The target is a peptidylprolyl isomerase from the FCB group of bacteria, possibly a single domain of it.

Target sequence: MRAAHIVVDNEALAEVLLTKAKAGADFSLLARTHSKDPSGSDGGDLGPFKPGDLIPAFEQLVQSLAPGDVGGALKTPRGFHVIKRIY

Starting nanobody, numbered sequentially along the chain: QVKLEESGGGLVQAGGSLRLSCAASGSRFYYYDMGWFRQAPGKEREFVADIDDDGSETYYADSVKGRFTIYRDNYKNTVYLQMNSLKPEDTAVYYCNARNYLYVKEYWGQGTQVTVSS

Predicted structure:
Amino acid sequence: MRAAHIVVDNEALAEVLLTKAKAGADFSLLARTHSKDPSGSDGGDLGPFKPGDLIPAFEQLVQSLAPGDVGGALKTPRGFHVIKRIY
Amino acid sequence: QVKLEESGGGLVQAGGSLRLSCAASGSRFYYYDMGWFRQAPGKEREFVADIDDDGSETYYADSVKGRFTIYRDNYKNTVYLQMNSLKPEDTAVYYCNARNYLYVKEYWGQGTQVTVSS
């Protein structure tokens, strides 16, 4: 599997970004613009991962998405995540 | 996958200084929070210092505050521990550790021995 994410401190902003991403906005650009996660400079891309590599809540959400789909917001100690499944 | 390799340990007299290095190989070093832990003979491994992925926040065990400084160079994929005013109580094997909040697995180096003589 492969996914990208945007991490923000504000739930309302996460909801706005989720809506924009679902409507077809450039996810990479949204991540570079808004994400506070280190991956933001890479368009939010986390690279390939195998089942068990990431925390269960994150992987379960990605598994529930079709490739190309966007989901969230997922809350973690780092904030609110908007998540795109790449494959 | 991240591989960690510590260096800079050795024998030093009390009051002296050492700088430990932990070189990381693998992708996306800048994603990882990095830390140092130590284990003296017959004791449990204990926390020494931690630095977050972009270097903006650092944390120290009370026993080393004011004497040890952790810092990182994400260009060189390396984390450092500057150890000043060393005491015999600092004698231990020092381990480098890498973690990311999103990843289940954490990574450990093989350790480097620090021995502080009185």
């Amino acid at each position: 599997m492969r996914a990208a994410h945007i991490v923000v401190d504000n739930e309302a902003l996460a909801e706005v970004l989720l809506t924009k991403a679902k409507a077809g906005a450039d996810f990479s650009l949204l991540a570079r613009t808004h994400s506070k996660d280190p991956s933001g400079s890479d368009g939010g891309d986390l690279g390939p991962f195998k089942p068990g590599d990431l925390i269960p809540a994150f992987e379960q959400l990605v598994q529930s998405l079709a490739p190309g789909d966007v989901g969230g917001a997922l809350k973690t100690p780092r904030g609110f995540h908007v998540i795109k499944r790449i494959y | 996958q991240v591989k960690l390799e510590e260096s800079g340990g050795g024998l030093v007299q009390a009051g002296g200084s050492l700088r430990l290095s932990c070189a990381a190989s693998g992708s996306r070093f800048y994603y990882y929070d990095m830390g140092w832990f130590r284990q003296a003979p017959g004791k449990e491994r204990e926390f020494v210092a931690d630095i977050d992925d972009d270097g903006s926040e650092t944390y120290y065990a009370d026993s080393v505050k004011g004497r040890f400084t952790i810092y990182r160079d994400n260009y060189k994929n390396t984390v450092y521990l500057q150890m000043n005013s060393l005491k015999p109580e600092d004698t231990a094997v020092y381990y480098c550790n890498a973690r990311n909040y999103l990843y289940v697995k954490e990574y450990w180096g093989q350790g480097t021995q620090v021995t502080v003589s009185s």

All structures and binding effects described here are predicted by computation, and none has been measured in a laboratory.

## Round 1

The binder's Tyr31 lies against target Pro38, Ser39 and Leu46 and hydrogen-bonds to the Asp45 backbone. Its Tyr101 hydrogen-bonds to target Asp37 and rests on Arg78 and His81, while its Leu102 contacts target Leu46, Ile55 and Phe58. What do Tyr31Met, Tyr101Ser and Leu102Gly do together?

Prediction: The modelled interface deteriorates sharply, and the starting design remains the reference. No reliable pose emerges, probably because so much contact surface is removed at once.

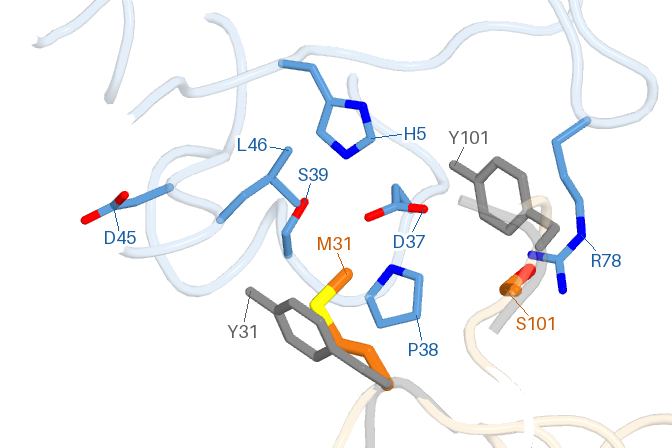
Tyr31Met and Tyr101Ser, laid onto the earlier pose near target Asp37, Pro38 and Arg78, with old side chains gray, new ones orange and target residues blue. Each close-up shows one of several predicted models, with close polar atoms joined by dashes; the text follows the consensus of the predictions, so the two can differ.

## Round 2

In the binder's CDR1, Tyr30 contacts target Pro38 and hydrogen-bonds to Asp42. In its CDR2, Asp53 also meets Pro38 and forms a salt bridge with target Arg78. How do Tyr30Ser and Asp53Pro fare?

Prediction: The pair comes out ahead in the prediction and becomes the reference. Ser30 only grazes Pro38, Pro53 sits against it, and binder Arg28 loses a hydrogen bond to the target's Asp45 backbone. The lost polar contacts seem dispensable. Proline may offer Pro38 a better nonpolar partner, but neither change is tested alone.

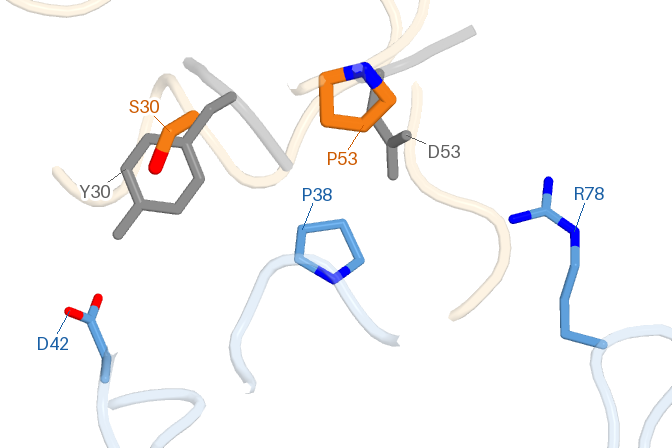
Tyr30Ser and Asp53Pro beside target Pro38, Asp42 and Arg78.

## Round 3

Tyr103, in the binder's CDR3, rests on target Leu54. What follows from Tyr103Arg?

Prediction: This change is predicted to boost binding and is carried forward. Arg103 still rests on Leu54, while binder Leu102 loses its contact with that residue. These contacts do not explain the gain, though a positive charge may suit the neighboring target Asp53.

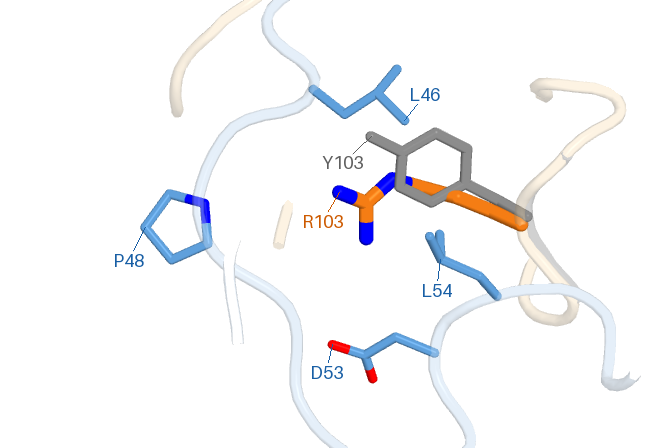
Tyr103Arg with target Asp53 and Leu54.

## Round 4

Binder Tyr31 lies along the target loop from Pro38 to Leu46, now hydrogen-bonding to Asp42 as well. Binder Leu102 sits among target Leu46, Ile55 and Phe58, and Arg103 on Leu54. What happens with Tyr31Trp, Leu102Phe and Arg103Glu?

Prediction: Predicted affinity is far lower, so the reference stands. The binder cannot be placed with confidence. The larger rings may not fit, and glutamate may be repelled by target Asp53.

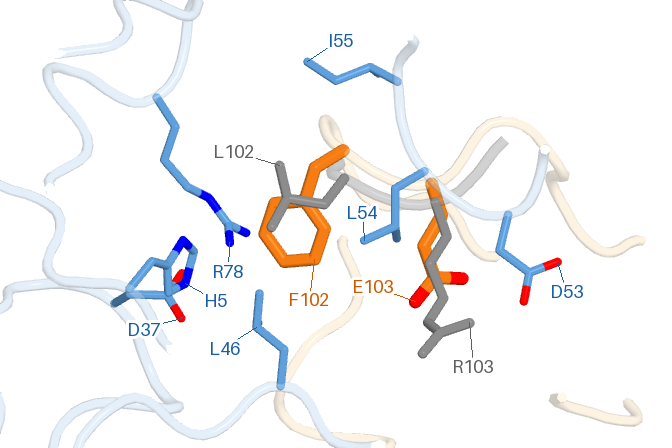
Leu102Phe and Arg103Glu near target Leu46, Asp53, Leu54 and Ile55.

## Round 5

Binder Ser30 brushes target Pro38, Pro53 presses against it, and Tyr31 covers the same target loop. Where do Ser30Met, Tyr31Asn and Pro53Met leave the design?

Prediction: It falls far behind in the prediction, and the changes are dropped. Met53 keeps the Pro38 contact, but Met30 and Asn31 only skim the loop. Binder Arg28 trades contact with target Leu46 for a salt bridge to Asp42. Losing Tyr31's ring and hydrogen bonds is a likely contributor.

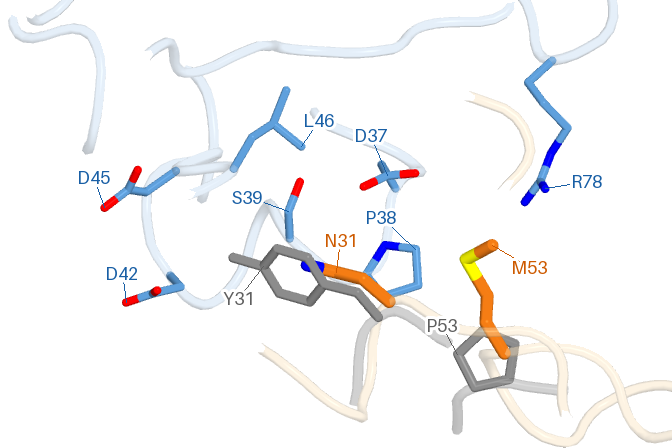
Tyr31Asn and Pro53Met with target Pro38, Ser39, Asp42 and Leu46.

## Round 6

The binder's Tyr31 hydrogen-bonds to target Asp42 and the Asp45 backbone, and its Tyr101 to target Asp37. What is the effect of Tyr31Ser with Tyr101Ser?

Prediction: The pair is predicted to diminish binding greatly and is discarded. No dependable pose is found. Serine retains a hydroxyl, but presumably lacks the length to reach the same partners and the ring to cover the surface.

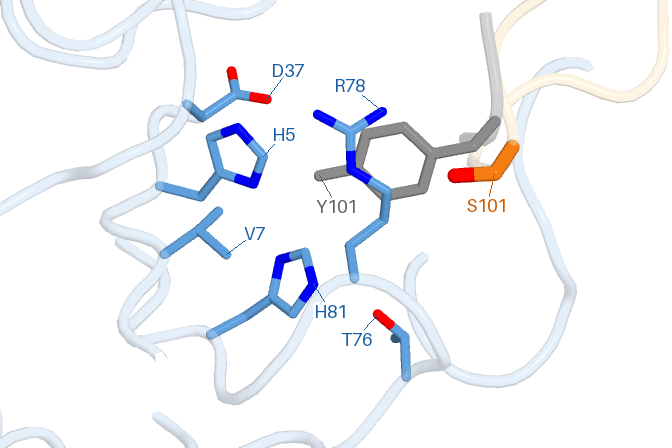
Tyr101Ser near target Asp37, Arg78 and His81.

## Round 7

Binder Tyr101 rests on target Arg78 and His81 while hydrogen-bonding to Asp37. How does Tyr101Gln compare?

Prediction: The modelled interface deteriorates badly, and tyrosine stays. Gln101 keeps the Arg78 contact but loses Asp37 and His81, while binder Leu102 regains contact with target Leu54. This lone change suggests that a flexible amide cannot replace a rigid ring tipped with a hydroxyl.

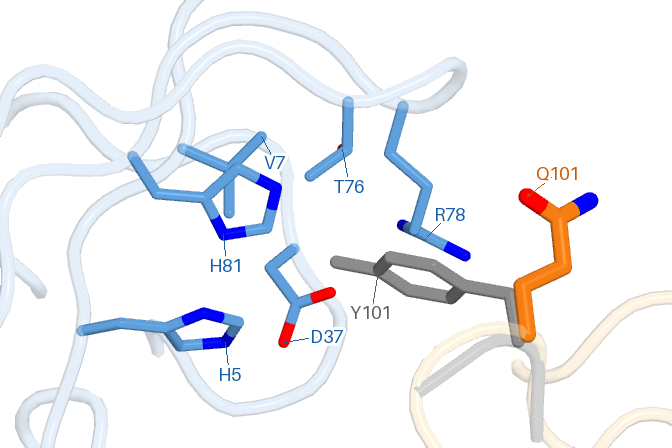
Tyr101Gln with target Asp37, Arg78 and His81.

## Round 8

Binder Tyr31 covers target Pro38, Ser39, Asp45 and Leu46, Arg103 lies on target Leu54, and Val104 shares a backbone hydrogen bond with target Asp53. What do Tyr31Leu, Arg103Tyr and Val104Leu bring?

Prediction: The reference holds, as predicted affinity is much lower. Leu31 keeps most of the packing but cannot make tyrosine's hydrogen bonds. Tyr103 contacts target Asp53 and Leu54, Leu104 keeps the backbone bond and reaches Leu54 and Ile55, and binder Arg28 pairs with target Asp42. The lost hydrogen bonds and the reversal of round 3 probably outweigh these additions.

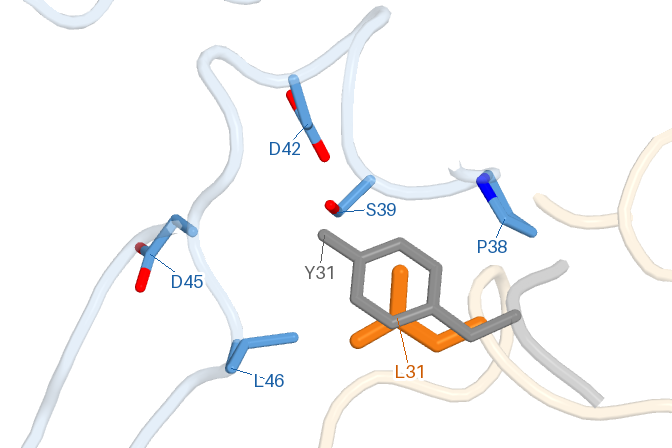
Tyr31Leu with target Pro38, Ser39, Asp42, Asp45 and Leu46.

## Round 9

Binder Arg28 forms a salt bridge with target Asp45 and contacts Leu46, close to the like-charged Arg2. Binder Tyr31 lies on the same loop, and Arg103 on target Leu54. What results from Arg28Glu, Tyr31Asn and Arg103Met?

Prediction: The variant comes out far behind in the prediction and is set aside. Its pose is too uncertain to read contacts from. Glutamate might suit Arg2, but it would face Asp45 with a like charge, perhaps compounding the loss of Tyr31 and Arg103.

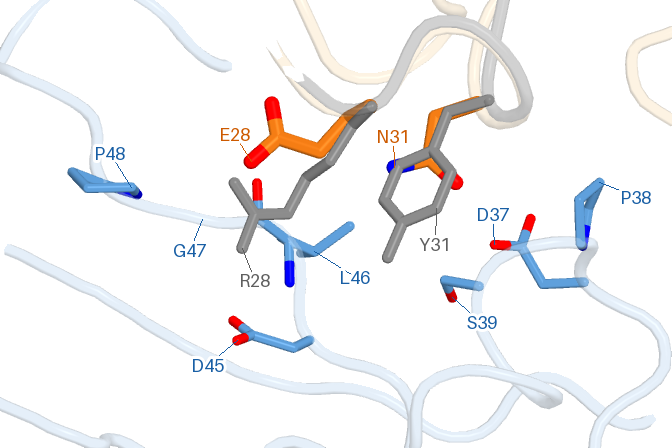
Tyr31Asn and Arg28Glu near target Pro38, Asp45 and Leu46.

## Round 10

Asn100, in the binder's CDR3, has no lasting contact with the target. What does Asn100His do?

Prediction: Predicted affinity is essentially unchanged, and the reference keeps its place. His100 just brushes target Leu46, and binder Arg103 gains a salt bridge with target Asp53. Position 100 seems peripheral, and the new bridge brings no evident benefit here.

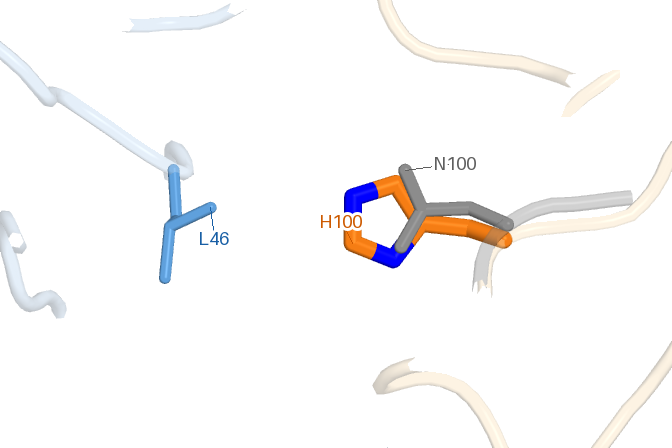
Asn100His beside target Leu46.

## Round 11

Binder Ser30 and Pro53 sit by target Pro38, while Tyr101 engages target Asp37, Arg78 and His81. How do Ser30Tyr, Pro53Val and Tyr101His perform?

Prediction: Together they are predicted to diminish binding severely, and none is kept. Tyr30 recovers its hydrogen bond to target Asp42, Val53 contacts Pro38, and binder Arg28 shifts from target Leu46 to Asp42. His101 retains only Arg78, as glutamine did, so its shorter reach is a plausible cause.

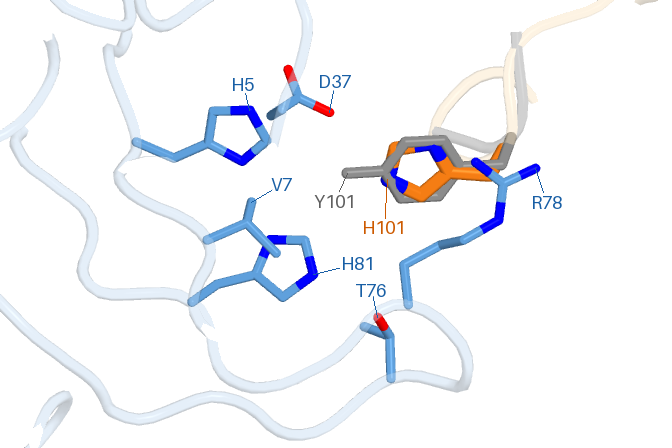
Tyr101His with target Asp37, Arg78 and His81.

## Round 12

The binder's Asp33, Asn100 and Glu106 make no persistent target contacts in the reference. What comes of Asp33Asn, Asn100His and Glu106Asp?

Prediction: The modelled interface improves, and this variant becomes the reference. None of the new side chains holds a steady contact. Binder Arg103 gains the salt bridge to target Asp53, but that also appeared in round 10 without benefit, so the contacts leave the gain unexplained. Removing a negative charge near acidic target loops might help.

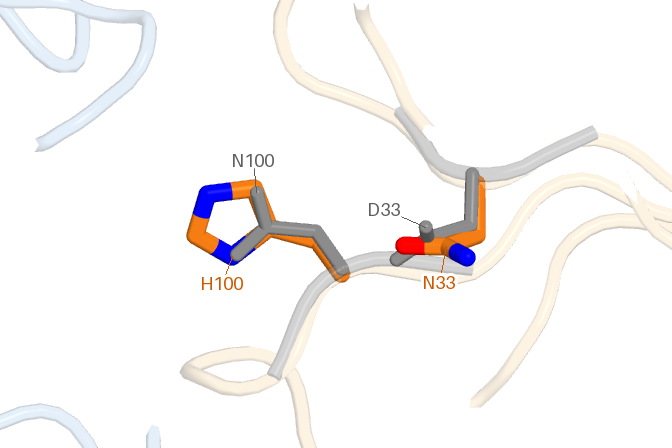
Asp33Asn and Asn100His, with no target residue near enough to draw.

## Round 13

Binder Tyr101 spans target Asp37, Arg78 and His81. What is the outcome of Tyr101Arg?

Prediction: Predicted affinity is far lower, and the reference is retained. Arg101 lies against the like-charged Arg78 and loses both Asp37 and His81, while binder Tyr31 slips off target Leu46. Repulsion probably adds to the cost of losing tyrosine's fit.

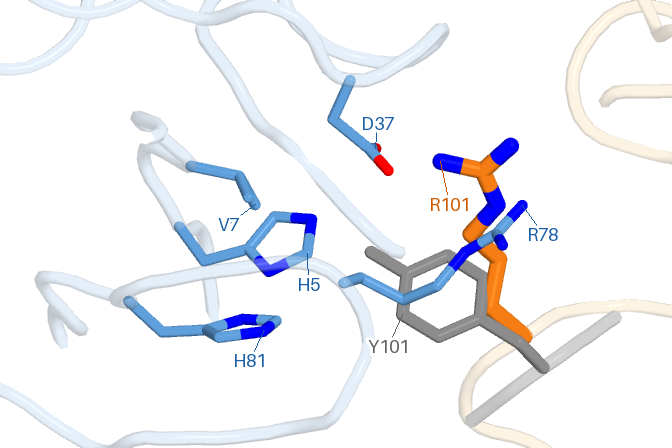
Tyr101Arg with target Asp37, Arg78 and His81.

## Round 14

Binder Arg28 pairs with target Asp45 and contacts Leu46 and Gly47. The binder's Tyr31 hydrogen-bonds to target Asp42 and the Asp45 backbone, and its Tyr101 to Asp37. How do Arg28Lys, Tyr31Phe and Tyr101Leu fare?

Prediction: The modelled interface deteriorates drastically, leaving the reference in place. No trustworthy pose remains. Lysine keeps the charge and phenylalanine the ring, but both tyrosine hydroxyls are gone. The Tyr101 change alone could account for the drop.

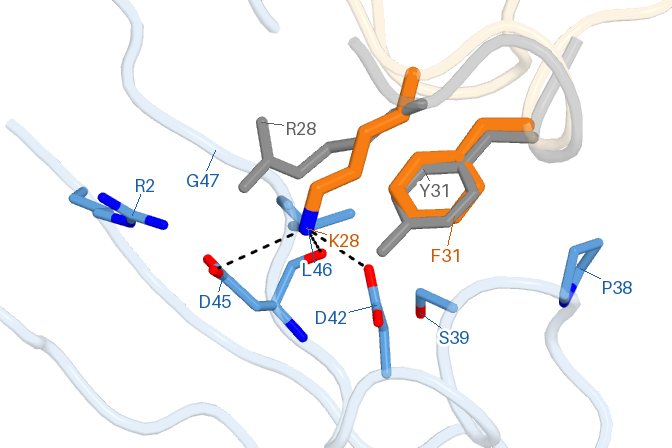
Tyr31Phe and Arg28Lys near target Arg2, Asp42, Asp45 and Leu46.

## Round 15

Binder Tyr31 faces target Asp42 and Asp45, and Leu102 nestles among target Leu46, Ile55 and Phe58. What follows from Tyr31Asp and Leu102Gln?

Prediction: The pair lands well behind in the prediction, by a large margin, and is not kept. The binder has no convincing placement. Aspartate would bring negative charge to an acidic loop and glutamine a polar group to a hydrophobic patch, and either could be responsible.

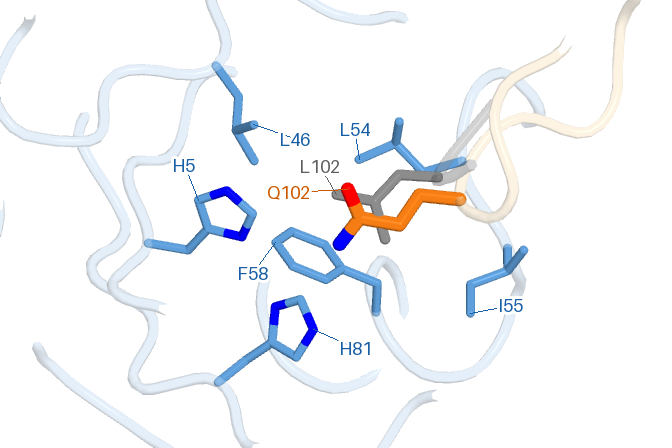
Leu102Gln near target Leu46, Ile55 and Phe58.

## Round 16

Binder Ser30 lightly touches target Pro38, and Tyr101 engages target Asp37, Arg78 and His81. What do Ser30Arg and Tyr101Ile do?

Prediction: They are predicted to diminish binding, so the reference stays. Arg30 forms a salt bridge with target Asp42 and hydrogen-bonds to Ser41 and the Pro38 backbone. Ile101 contacts target Pro77 and Arg78 but loses Asp37 and His81, and binder Tyr31 leaves Leu46. The drop is milder than with other Tyr101 replacements, perhaps because Arg30 partly compensates.

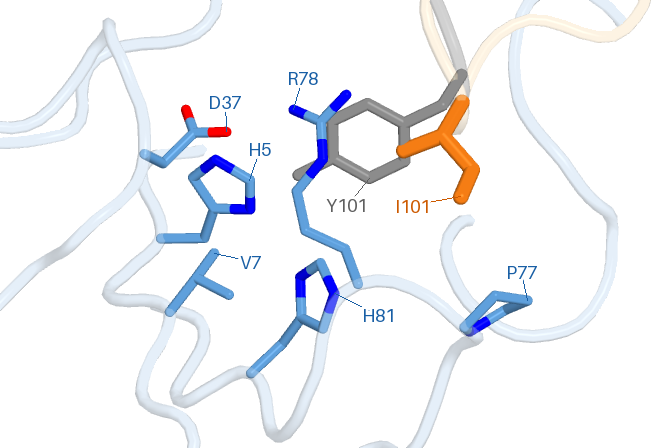
Tyr101Ile with target Asp37, Pro77, Arg78 and His81.

## Round 17

Binder Tyr31 rests on target Pro38, Ser39 and Leu46 and hydrogen-bonds to Asp42 and the Asp45 backbone. What does Tyr31Asn do on its own?

Prediction: Predicted affinity is lower, and tyrosine is retained. Asn31 contacts only Ser39. Binder Arg28 picks up a salt bridge to target Asp42 and a hydrogen bond to the Asp45 backbone, apparently too little to compensate. Asparagine seems too small to span this loop.

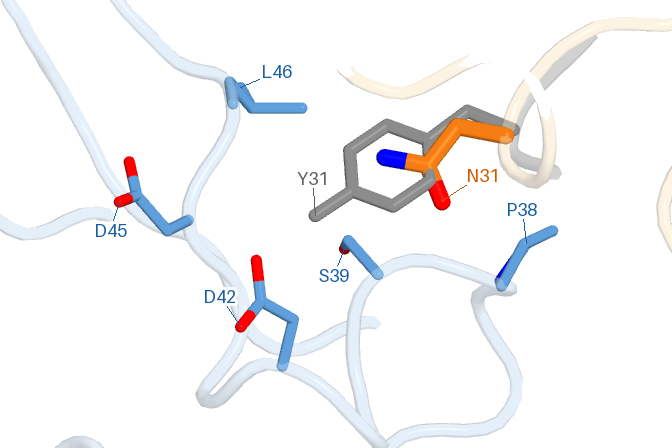
Tyr31Asn with target Pro38, Ser39, Asp42, Asp45 and Leu46.

## Round 18

Binder Tyr101 meets target Asp37, Arg78 and His81. Its neighbor Leu102 contacts target Leu46, Ile55 and Phe58 and shares a backbone hydrogen bond with Ile55. What happens with Tyr101Leu and Leu102Trp?

Prediction: The variant comes out far behind in the prediction, and the reference is unchanged. No pose can be assigned reliably. Leucine cannot hydrogen-bond to Asp37 through its side chain, and tryptophan may be too bulky for the hydrophobic patch.

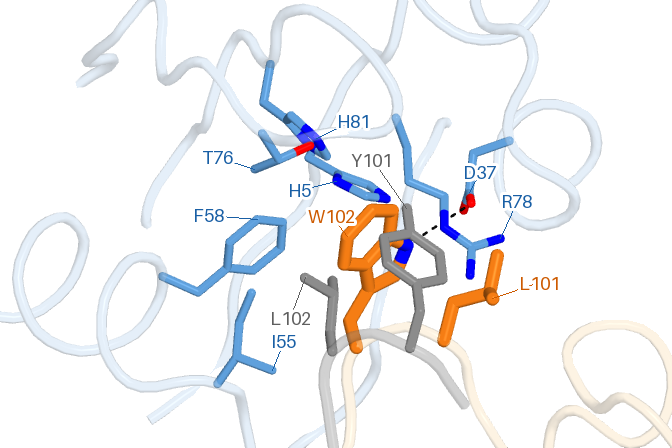
Leu102Trp and Tyr101Leu near target Asp37, Ile55, Phe58 and Arg78.

## What the predictions favor

The best design is the reference from round 12, carrying Tyr30Ser, Asp33Asn, Asp53Pro, Asn100His, Tyr103Arg and Glu106Asp. Its predicted affinity is far higher than that of the starting design, and its interface is modelled with confidence.

Final sequence: QVKLEESGGGLVQAGGSLRLSCAASGSRFSYYNMGWFRQAPGKEREFVADIDPDGSETYYADSVKGRFTIYRDNYKNTVYLQMNSLKPEDTAVYYCNARHYLRVKDYWGQGTQVTVSS

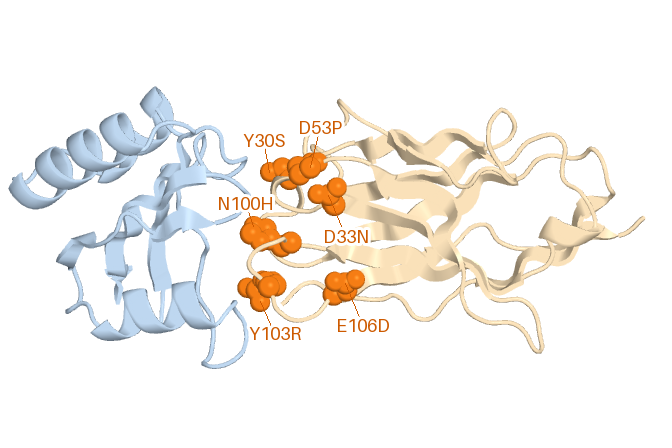
The whole final complex, with the target pale blue, the binder pale orange and side chains that differ from the start as orange spheres.

The predictions favor tyrosine at binder positions 31 and 101, where a ring covers target surface and a hydroxyl can reach acidic residues. Tyr31 serves the Pro38 to Leu46 loop, and Tyr101 serves Asp37, Arg78 and His81. Single changes support both. Leucine appears to suit position 102, against target Leu46, Ile55 and Phe58, although its replacements always came with other changes.

Around this core, the models favor arginine at binder position 103, beside target Asp53 and Leu54. They retain Arg28 opposite target Asp45, and the backbone hydrogen bonds from binder Leu102 and Val104 to target Ile55 and Asp53. Ser30 and Pro53, by target Pro38, are supported only as a pair.

The predictions argue against replacing either core tyrosine, and especially against placing a positive charge at position 101 next to target Arg78. More tentatively, they disfavor acidic side chains at binder positions 28, 31 and 103, and glycine, polar or bulky aromatic residues at 102. In these models, contacts gained at the edges never make up for a lost core tyrosine.